# A nanobody against Stage 0 sporulation protein F

How does a binder cover a surface where oily side chains, charged groups and exposed backbone lie side by side? Burying the first is usually rewarding, while burying the others costs energy unless they find new partners. That is the problem posed by this site, made of helices and a loop, on Stage 0 sporulation protein F from Bacilli.

Target sequence: MKRLLIVDDQQGIRLLLNEVLKKEGYITYLAANGSEALKYADEQEMDCVLLDMKIPGMDGIEILRRLKKKFPKLPVFMMTAYGELDVVQEALELGAIRYFTKPFDIFEVRDEVNKALQV

Starting nanobody: DVQLVESGGGLVQAGGSLRLSCAASGFTVDDYVMYWGRQAPGKGREWVSGILPESDSTAYASSVKGRFTISRDNAKNTLYLQMNNLKPEDTALYYCARDKEKGMIGLEYWGQGTQVTVSS

The two are predicted to dock like this:
């Protein structure tokens, strides 16, 4: 059974992604900020992370950097707003698999996670 | 034309219940992610609840979970919010919203809102 970490400060996005991904049979962990995200990643071996680019207090690039330093093979998908293209390039260079631009198709995100984890 | 018209608000005593309605036209509510949001005086917009298309999958803000229930009636093309055990903190203008495209999250069409006032 695969473990997913969902990191987004927007409660609606976080909770709706949770519902879709739990229905696929994943065990989900929800973080609203970088501190929670890093804590979950330290306490449980995650199989995938959905990471918002902009999180109050600690930006998504810094969270990605820390995750990839500790877990180099951990798949990370970024979620970003339109107009963040320079930061998206940095995320891809740090090893994010790909990004989803808000607004995004929640079922496309589900399908891409399924492909990455081969379920 | 996409239109969302909220109704069912009013004045209610703490501990009471209300059911809000959102009559939709110009689209089918079962095809879209639908939301309820609220805005208290002098505060920012707060996401309250959402419902996914073609399923019974729902999500709630922690402040309302267990007390509020989102639902839809596809025959009437109407979204509902059943609000139980209301608290003064629930006082707000409540509005429904639809995402811009089917299954998309991030840009919403909003109704004009219906006022809910909960007295102590």
């Amino acid at each position: 059974m695969k473990r997913l970490l969902i990191v987004d400060d927007q409660q609606g996005i976080r909770l709706l992604l949770n519902e879709v991904l739990k229905k696929e049979g994943y065990i989900t962990y929800l973080a609203a900020n970088g501190s929670e995200a890093l804590k979950y990643a330290d306490e449980q071996e995650m199989d995938c992370v959905l990471l918002d680019m902009k999180i109050p207090g600690m930006d998504g690039i810094e969270i990605l950097r820390r995750l990839k330093k500790k877990f180099p093979k951990l798949p990370v998908f970024m979620m970003t707003a339109y107009g963040e293209l320079d930061v998206v390039q940095e995320a891809l260079e740090l090893g994010a698999i790909r990004y989803f631009t808000k607004p995004f198709d929640i079922f496309e995100v589900r399908d891409e996670v399924n492909k990455a984890l081969q379920v | 034309d996409v239109q969302l018209v909220e109704s069912g608000g009013g004045l209610v005593q703490a501990g009471g219940s209300l059911r809000l309605s959102c009559a939709a036209s110009g689209f089918t509510v079962d095809d879209y992610v639908m939301y309820w949001g609220r805005q208290a005086p002098g505060k920012g917009r707060e996401w309250v609840s959402g419902i996914l298309p073609e399923s019974d999958s729902t999500a709630y803000a922690s402040s309302v979970k267990g007390r509020f229930t989102i639902s839809r009636d596809n025959a009437k093309n109407t979204l509902y919010l059943q609000m139980n055990n209301l608290k003064p903190e629930d006082t707000a203008l409540y509005y429904c919203a639809r995402d811009k495209e089917k299954g998309m999250i991030g840009l919403e069409y909003w109704g004009q809102g219906t006022q809910v006032t909960v007295s102590s």

All structures and binding verdicts here are predictions, untested by experiment. Each step alters the parent, meaning the best design so far. Numbering runs sequentially along each chain rather than by an antibody scheme, and residues belong to the binder unless marked as the target's.

## CDR2 and CDR3 across the helix and loop

Q: In CDR2, Leu52 rests on target Leu16, and in CDR3, Met104 lies along target Pro103, Phe104 and Asp105. Leu52→Gly with Met104→Asp: good idea or bad idea?

A: Bad idea; predicted binding drops, and the parent stays. The variant has no reliable modelled pose. Glycine removes a nonpolar side chain, and aspartate brings negative charge near target Asp105, so either change could be responsible.

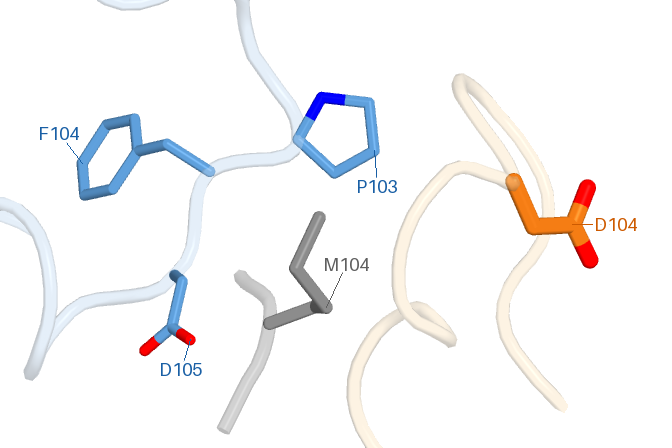
Met104→Asp, laid onto the parent's pose beside target Pro103, Phe104 and Asp105, with the old side chain gray, the new one orange and target residues blue. Throughout, dashed lines are the polar contacts of just the one model drawn; the text counts only contacts that most of the models share.

Q: Thr58 in CDR2 only grazes target Glu19. What verdict would you give Thr58→Ala?

A: Favourable; computed binding goes up, and Ala58 is carried forward. Alanine makes the same marginal contact with target Glu19, so the contacts do not explain the gain.

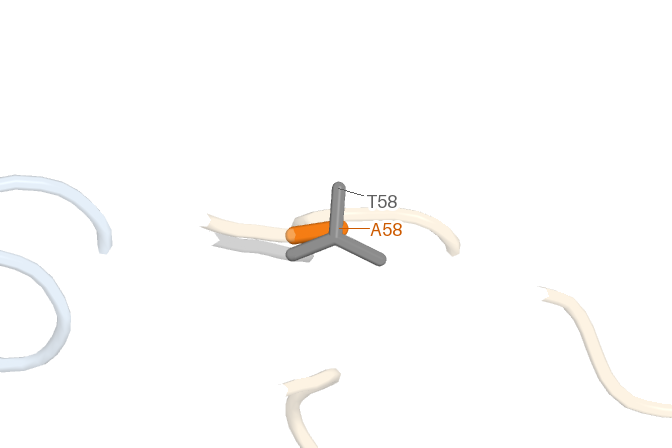
Thr58→Ala, with no target residue close enough to be drawn.

Q: Ala58 sits at the fringe of target Glu19, while Leu107 in CDR3 leans on target Pro103. Do Ala58→Tyr and Leu107→Trp make a better or a worse binder?

A: A far worse binder, by prediction, and neither change is kept. No trustworthy pose emerges. The added aromatic rings may demand more room than is available, though their effects cannot be separated.

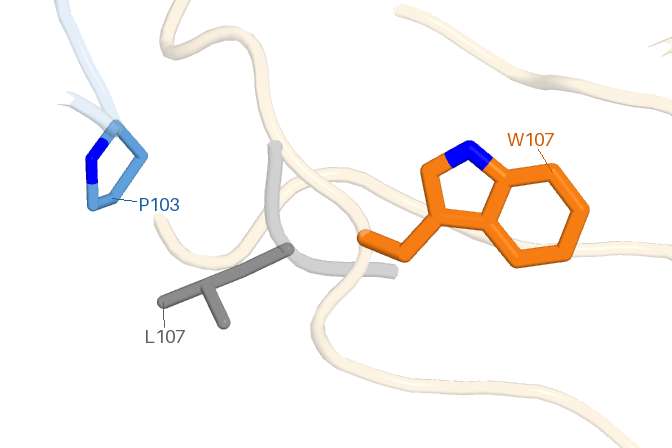
Leu107→Trp beside target Pro103.

## CDR1 and the target's helices

Q: Val33 brushes target Leu16, and Tyr35 presses against that same leucine. Does pairing Val33→Ile with Tyr35→Ser improve binding, or is it a liability?

A: It greatly improves predicted binding, and both changes enter the parent. Ile33 reaches target Ile106, Ser35 has no lasting target contact, and framework Trp47 gains packing against target Gln11. The longer aliphatic side chain plausibly improves hydrophobic fit, while removing the tyrosine ring may let its neighbours settle closer. Neither change can claim the credit alone.

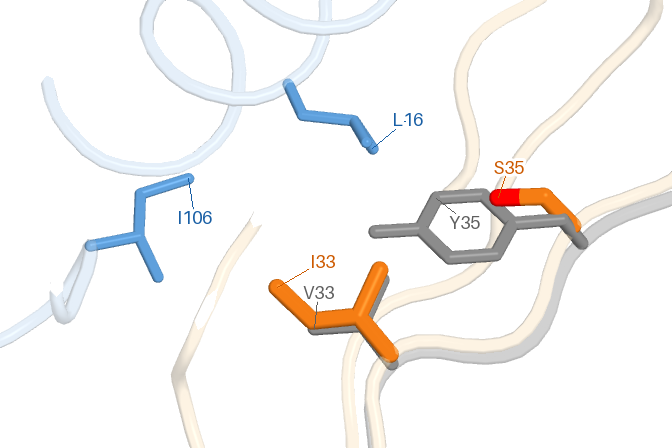
Val33→Ile and Tyr35→Ser with target Leu16 and Ile106.

## Around CDR3 and the target's loop

Q: Met104 covers target Pro103, Phe104 and Asp105, and Gly106 just reaches target Pro103. Are Met104→Trp and Gly106→Leu a good idea or a bad one?

A: A bad one; modelled binding falls, and the pair is dropped. Trp104 covers the same residues and Leu106 meets target Pro103, but the backbone hydrogen bond between Ile105 and target Phe104 disappears. The extra bulk probably pushes the two backbones out of alignment.

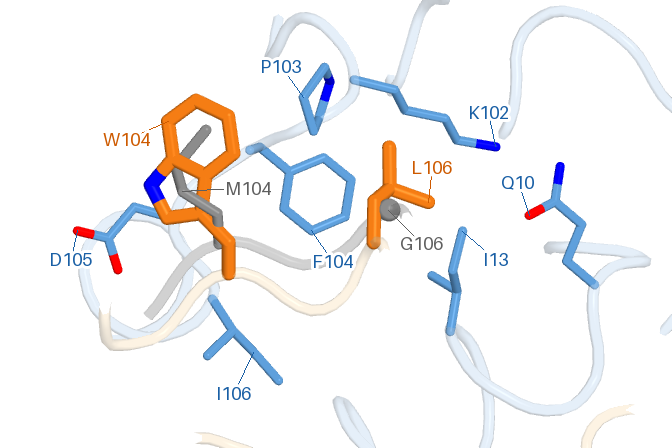
Met104→Trp and Gly106→Leu among target residues including Pro103, Phe104 and Asp105.

Q: Ser55 in CDR2 lightly touches target Lys23, as Gly106 does target Pro103. What is the verdict on Ser55→Ala with Gly106→Arg?

A: Strongly unfavourable; predicted binding goes far down, and the parent stands. Ala55 has no steady contact. Arg106 lies against target Pro103, and Ile105 again loses its backbone bond to target Phe104. That shared loss suggests the loop needs glycine's small size or flexibility at binder position 106, although neither replacement is tested alone.

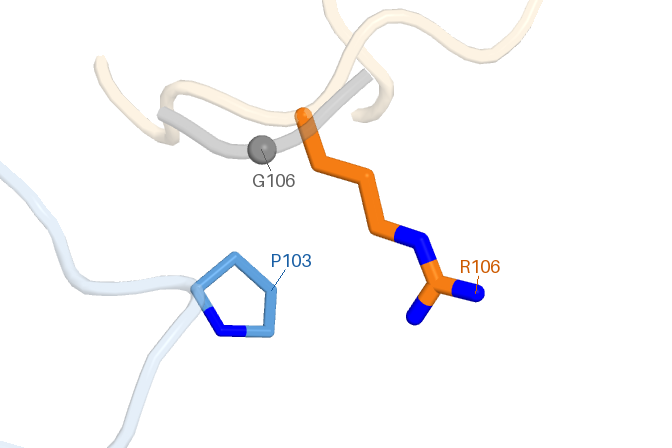
Gly106→Arg beside target Pro103.

Q: Lys102 in CDR3 makes glancing contact with target Asp105. Could you assess whether Lys102→Leu gives a better or a worse binder?

A: A worse binder in the prediction, so lysine stays. The pose shifts, with Leu102 nestling against target Ile13, Leu16, Phe104 and Ile106 and forming a backbone hydrogen bond to target Phe104. Ser55 gains a hydrogen bond to target Lys23, and Glu101 meets target Pro103. However, Gly103 loses its backbone bond to target Ile106, and Met104 leaves target Phe104 and Asp105. Leucine seems to seek the hydrophobic patch at the expense of a better loop arrangement.

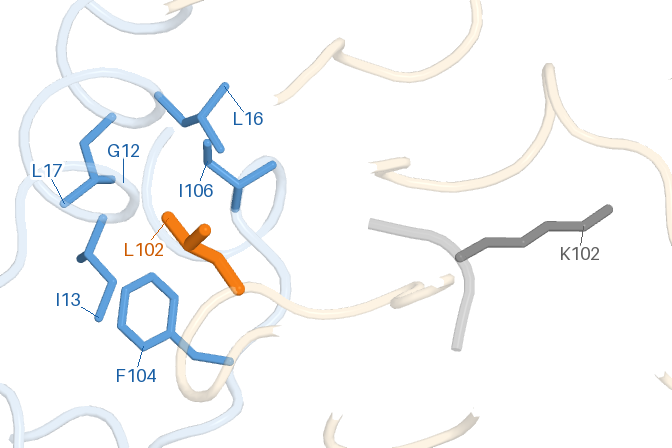
Lys102→Leu, with the parent laid onto the new pose, near target Ile13, Leu16, Phe104 and Ile106.

Q: Gly103 bonds backbone to backbone with target Ile106, while Leu107 has no stable contact in the current parent. Do Gly103→Tyr and Leu107→Glu help binding, or are they a liability?

A: They improve computed binding, and both are carried forward. Tyr103 keeps the backbone bond and adds packing against target Phe107, while Glu107 rests on target Pro103. A backbone hydrogen bond from Ser62 to target Gln11 is lost. Contact between the aromatic rings is a plausible source of the gain, but the glutamate may also contribute.

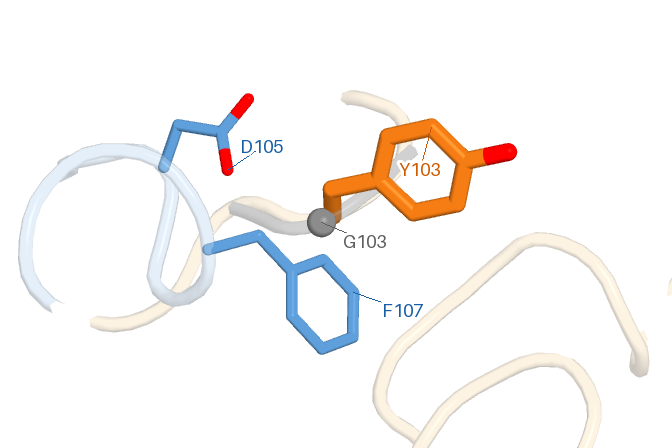
Gly103→Tyr with target Asp105 and Phe107.

## The CDR2 face and the flanks of CDR3

Q: Leu52 now contacts target Leu16 and Val20, and Tyr103 engages target Ile106 and Phe107. Leu52→Tyr with Tyr103→Gly: good idea or bad idea?

A: Bad idea; expected binding drops sharply, and the parent is retained. No dependable pose is found. Glycine gives up the ring that meets target Phe107, but earlier parents dock with Gly103, so suspicion also falls on Tyr52, which may fit the helix less well than leucine.

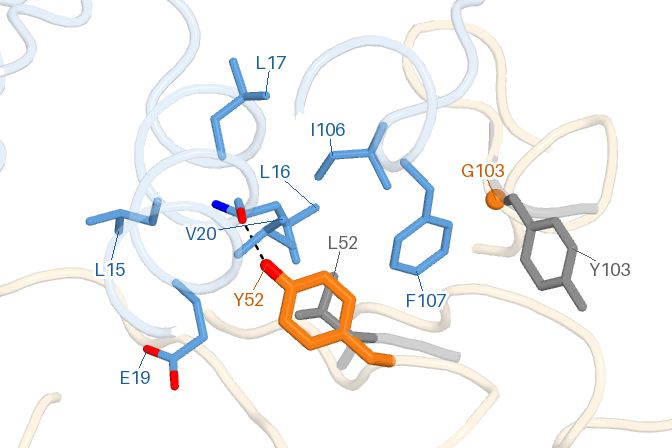
Leu52→Tyr and Tyr103→Gly with target residues including Leu16, Val20, Ile106 and Phe107.

Q: Ala58 skims target Glu19, and Glu107 sits against target Pro103. How would you judge Ala58→Tyr with Glu107→Phe?

A: Very unfavourable; modelled binding falls steeply, and neither is adopted. Tyr58 still only skims target Glu19, while Phe107 trades the proline contact for faint touches on target Gly12, Ile13 and Leu16. Ser62 regains its bond to target Gln11, but Ala59 comes away from target Leu16. Both rings appear to add bulk without finding a snug seat.

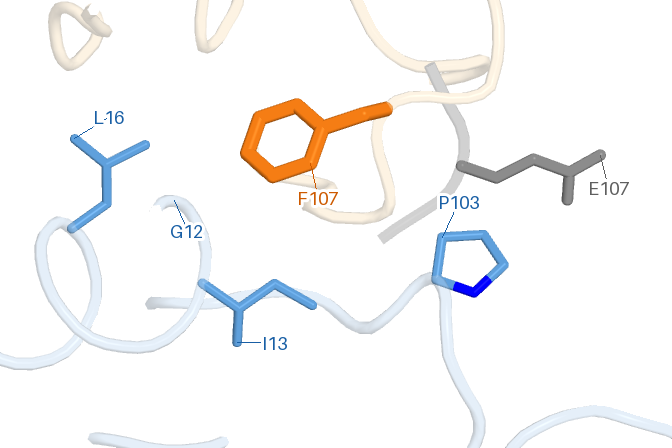
Glu107→Phe with target Gly12, Ile13, Leu16 and Pro103.

Q: Gly50 in CDR2 is just within reach of target Leu16. Would Gly50→Phe make this a better or a worse binder?

A: A much worse binder, as computed, so glycine remains. The variant cannot be placed on the target with confidence. Position 50 lies between Trp47 and Leu52, which both already contact target Leu16, so a phenyl ring probably has no room there.

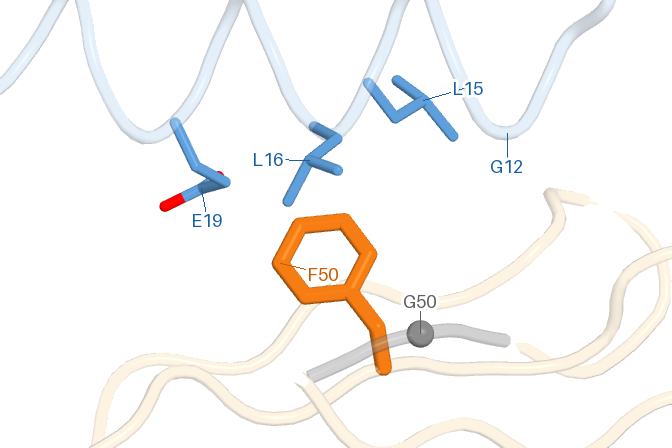
Gly50→Phe with target Gly12, Leu15, Leu16 and Glu19.

Q: Lys100 in CDR3 lies against target Pro103, and Tyr103 bonds to target Ile106 while touching target Phe107. Are Lys100→Met and Tyr103→Lys an improvement or a liability?

A: A liability for predicted binding, and the parent is unchanged. Met100 holds no steady contact, whereas Lys103 preserves both the backbone bond and the packing. The cost may come from losing the proline contact, from replacing a ring with a flexible charged chain, or from both.

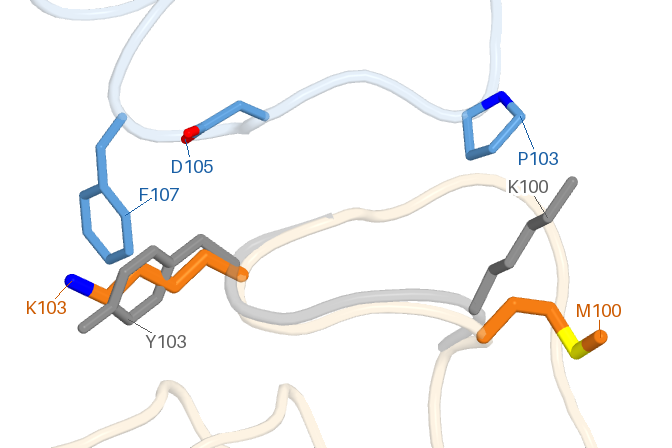
Tyr103→Lys and Lys100→Met with target Pro103, Asp105 and Phe107.

Q: Ser57 in CDR2 forms a hydrogen bond with target Lys23. Is Ser57→Gln a good idea or a bad one?

A: Neither, really. Predicted binding holds steady, and serine stays. Gln57 keeps the bond, lies along target Lys23 and adds a hydrogen bond to the backbone of target Glu19. These additions may only repay the cost of displacing water and ordering a longer side chain.

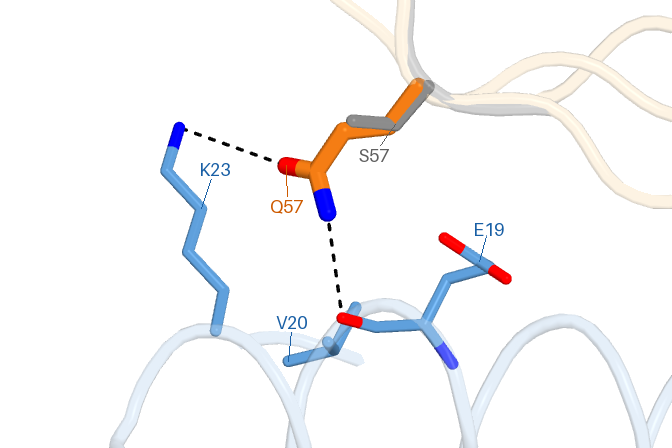
Ser57→Gln with target Glu19, Val20 and Lys23.

## Side chains around target Pro103

Q: Ala58 scarcely meets target Glu19, and Met104 spans target Pro103, Phe104 and Asp105. What verdict do Ala58→Thr and Met104→Gln earn?

A: Neutral; computed binding is about flat, and the parent stands. Thr58 remains marginal, and Gln104 contacts target Pro103 and Phe104 but no longer Asp105. Since alanine outranks threonine in the earlier step, either that preference has faded in this background or glutamine offsets it.

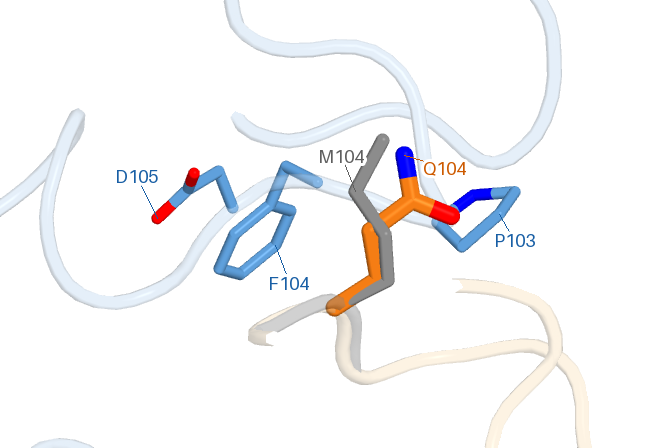
Met104→Gln with target Pro103, Phe104 and Asp105.

Q: With Met104 still spanning target Pro103, Phe104 and Asp105, does Met104→Phe alone yield a better or a worse binder?

A: Neither; predicted binding stays comparable, and methionine is kept. The new ring covers the same target residues. This suggests a fairly open surface that accepts more than one shape of uncharged side chain.

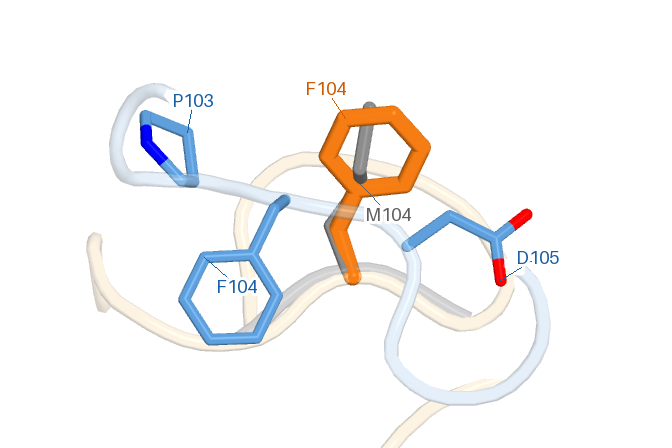
Met104→Phe with target Pro103, Phe104 and Asp105.

Q: Glu107 rests on target Pro103. Does Glu107→Arg improve binding, or is it a liability?

A: It is a liability; modelled binding weakens, and glutamate stays. Arg107 also rests on the proline, so the contacts alone do not explain the loss. Charge may matter, since target Lys102 adjoins that proline and binder Lys100 touches it, but no salt bridge to the target is seen for Glu107.

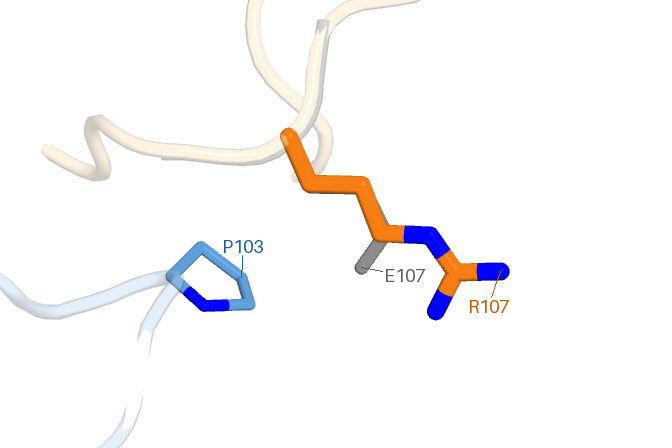
Glu107→Arg beside target Pro103.

## The whole interface

The best design of the series carries Val33→Ile, Tyr35→Ser, Thr58→Ala, Gly103→Tyr and Leu107→Glu. It is predicted to bind far better than the start, with a confidently modelled interface.

Final sequence: DVQLVESGGGLVQAGGSLRLSCAASGFTVDDYIMSWGRQAPGKGREWVSGILPESDSAAYASSVKGRFTISRDNAKNTLYLQMNNLKPEDTALYYCARDKEKYMIGEEYWGQGTQVTVSS

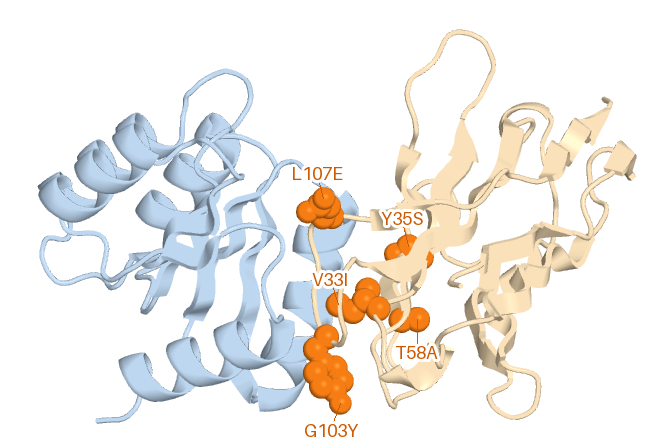
The final complex, with the target pale blue, the binder pale orange and side chains that differ from the start as orange spheres.

On the helices, the predictions favor closely fitted nonpolar side chains. Trp47, Leu52 and Ala59 surround target Leu16, Ile33 and Ile105 meet target Ile106, and Pro53 and Tyr103 meet target Phe107. The preferred design keeps positions 35, 50 and 58 small, while either serine or glutamine at 57 provides a polar partner for target Lys23.

Along CDR3, they favor preserving the backbone bonds from Tyr103 to target Ile106 and from Ile105 to target Phe104, with glycine at binder position 106. Lys100 and Glu107 flank target Pro103, and position 104 accepts methionine, phenylalanine and possibly glutamine.

They argue against phenylalanine at binder position 50, leucine at 102 and arginine at 107. Paired changes also cast doubt on replacing Leu52 or Gly106, on aspartate at 104, and on aromatic rings at 58 or 107. Extra contacts bring no predicted benefit here when they cost a bond between CDR3 and the target's backbone.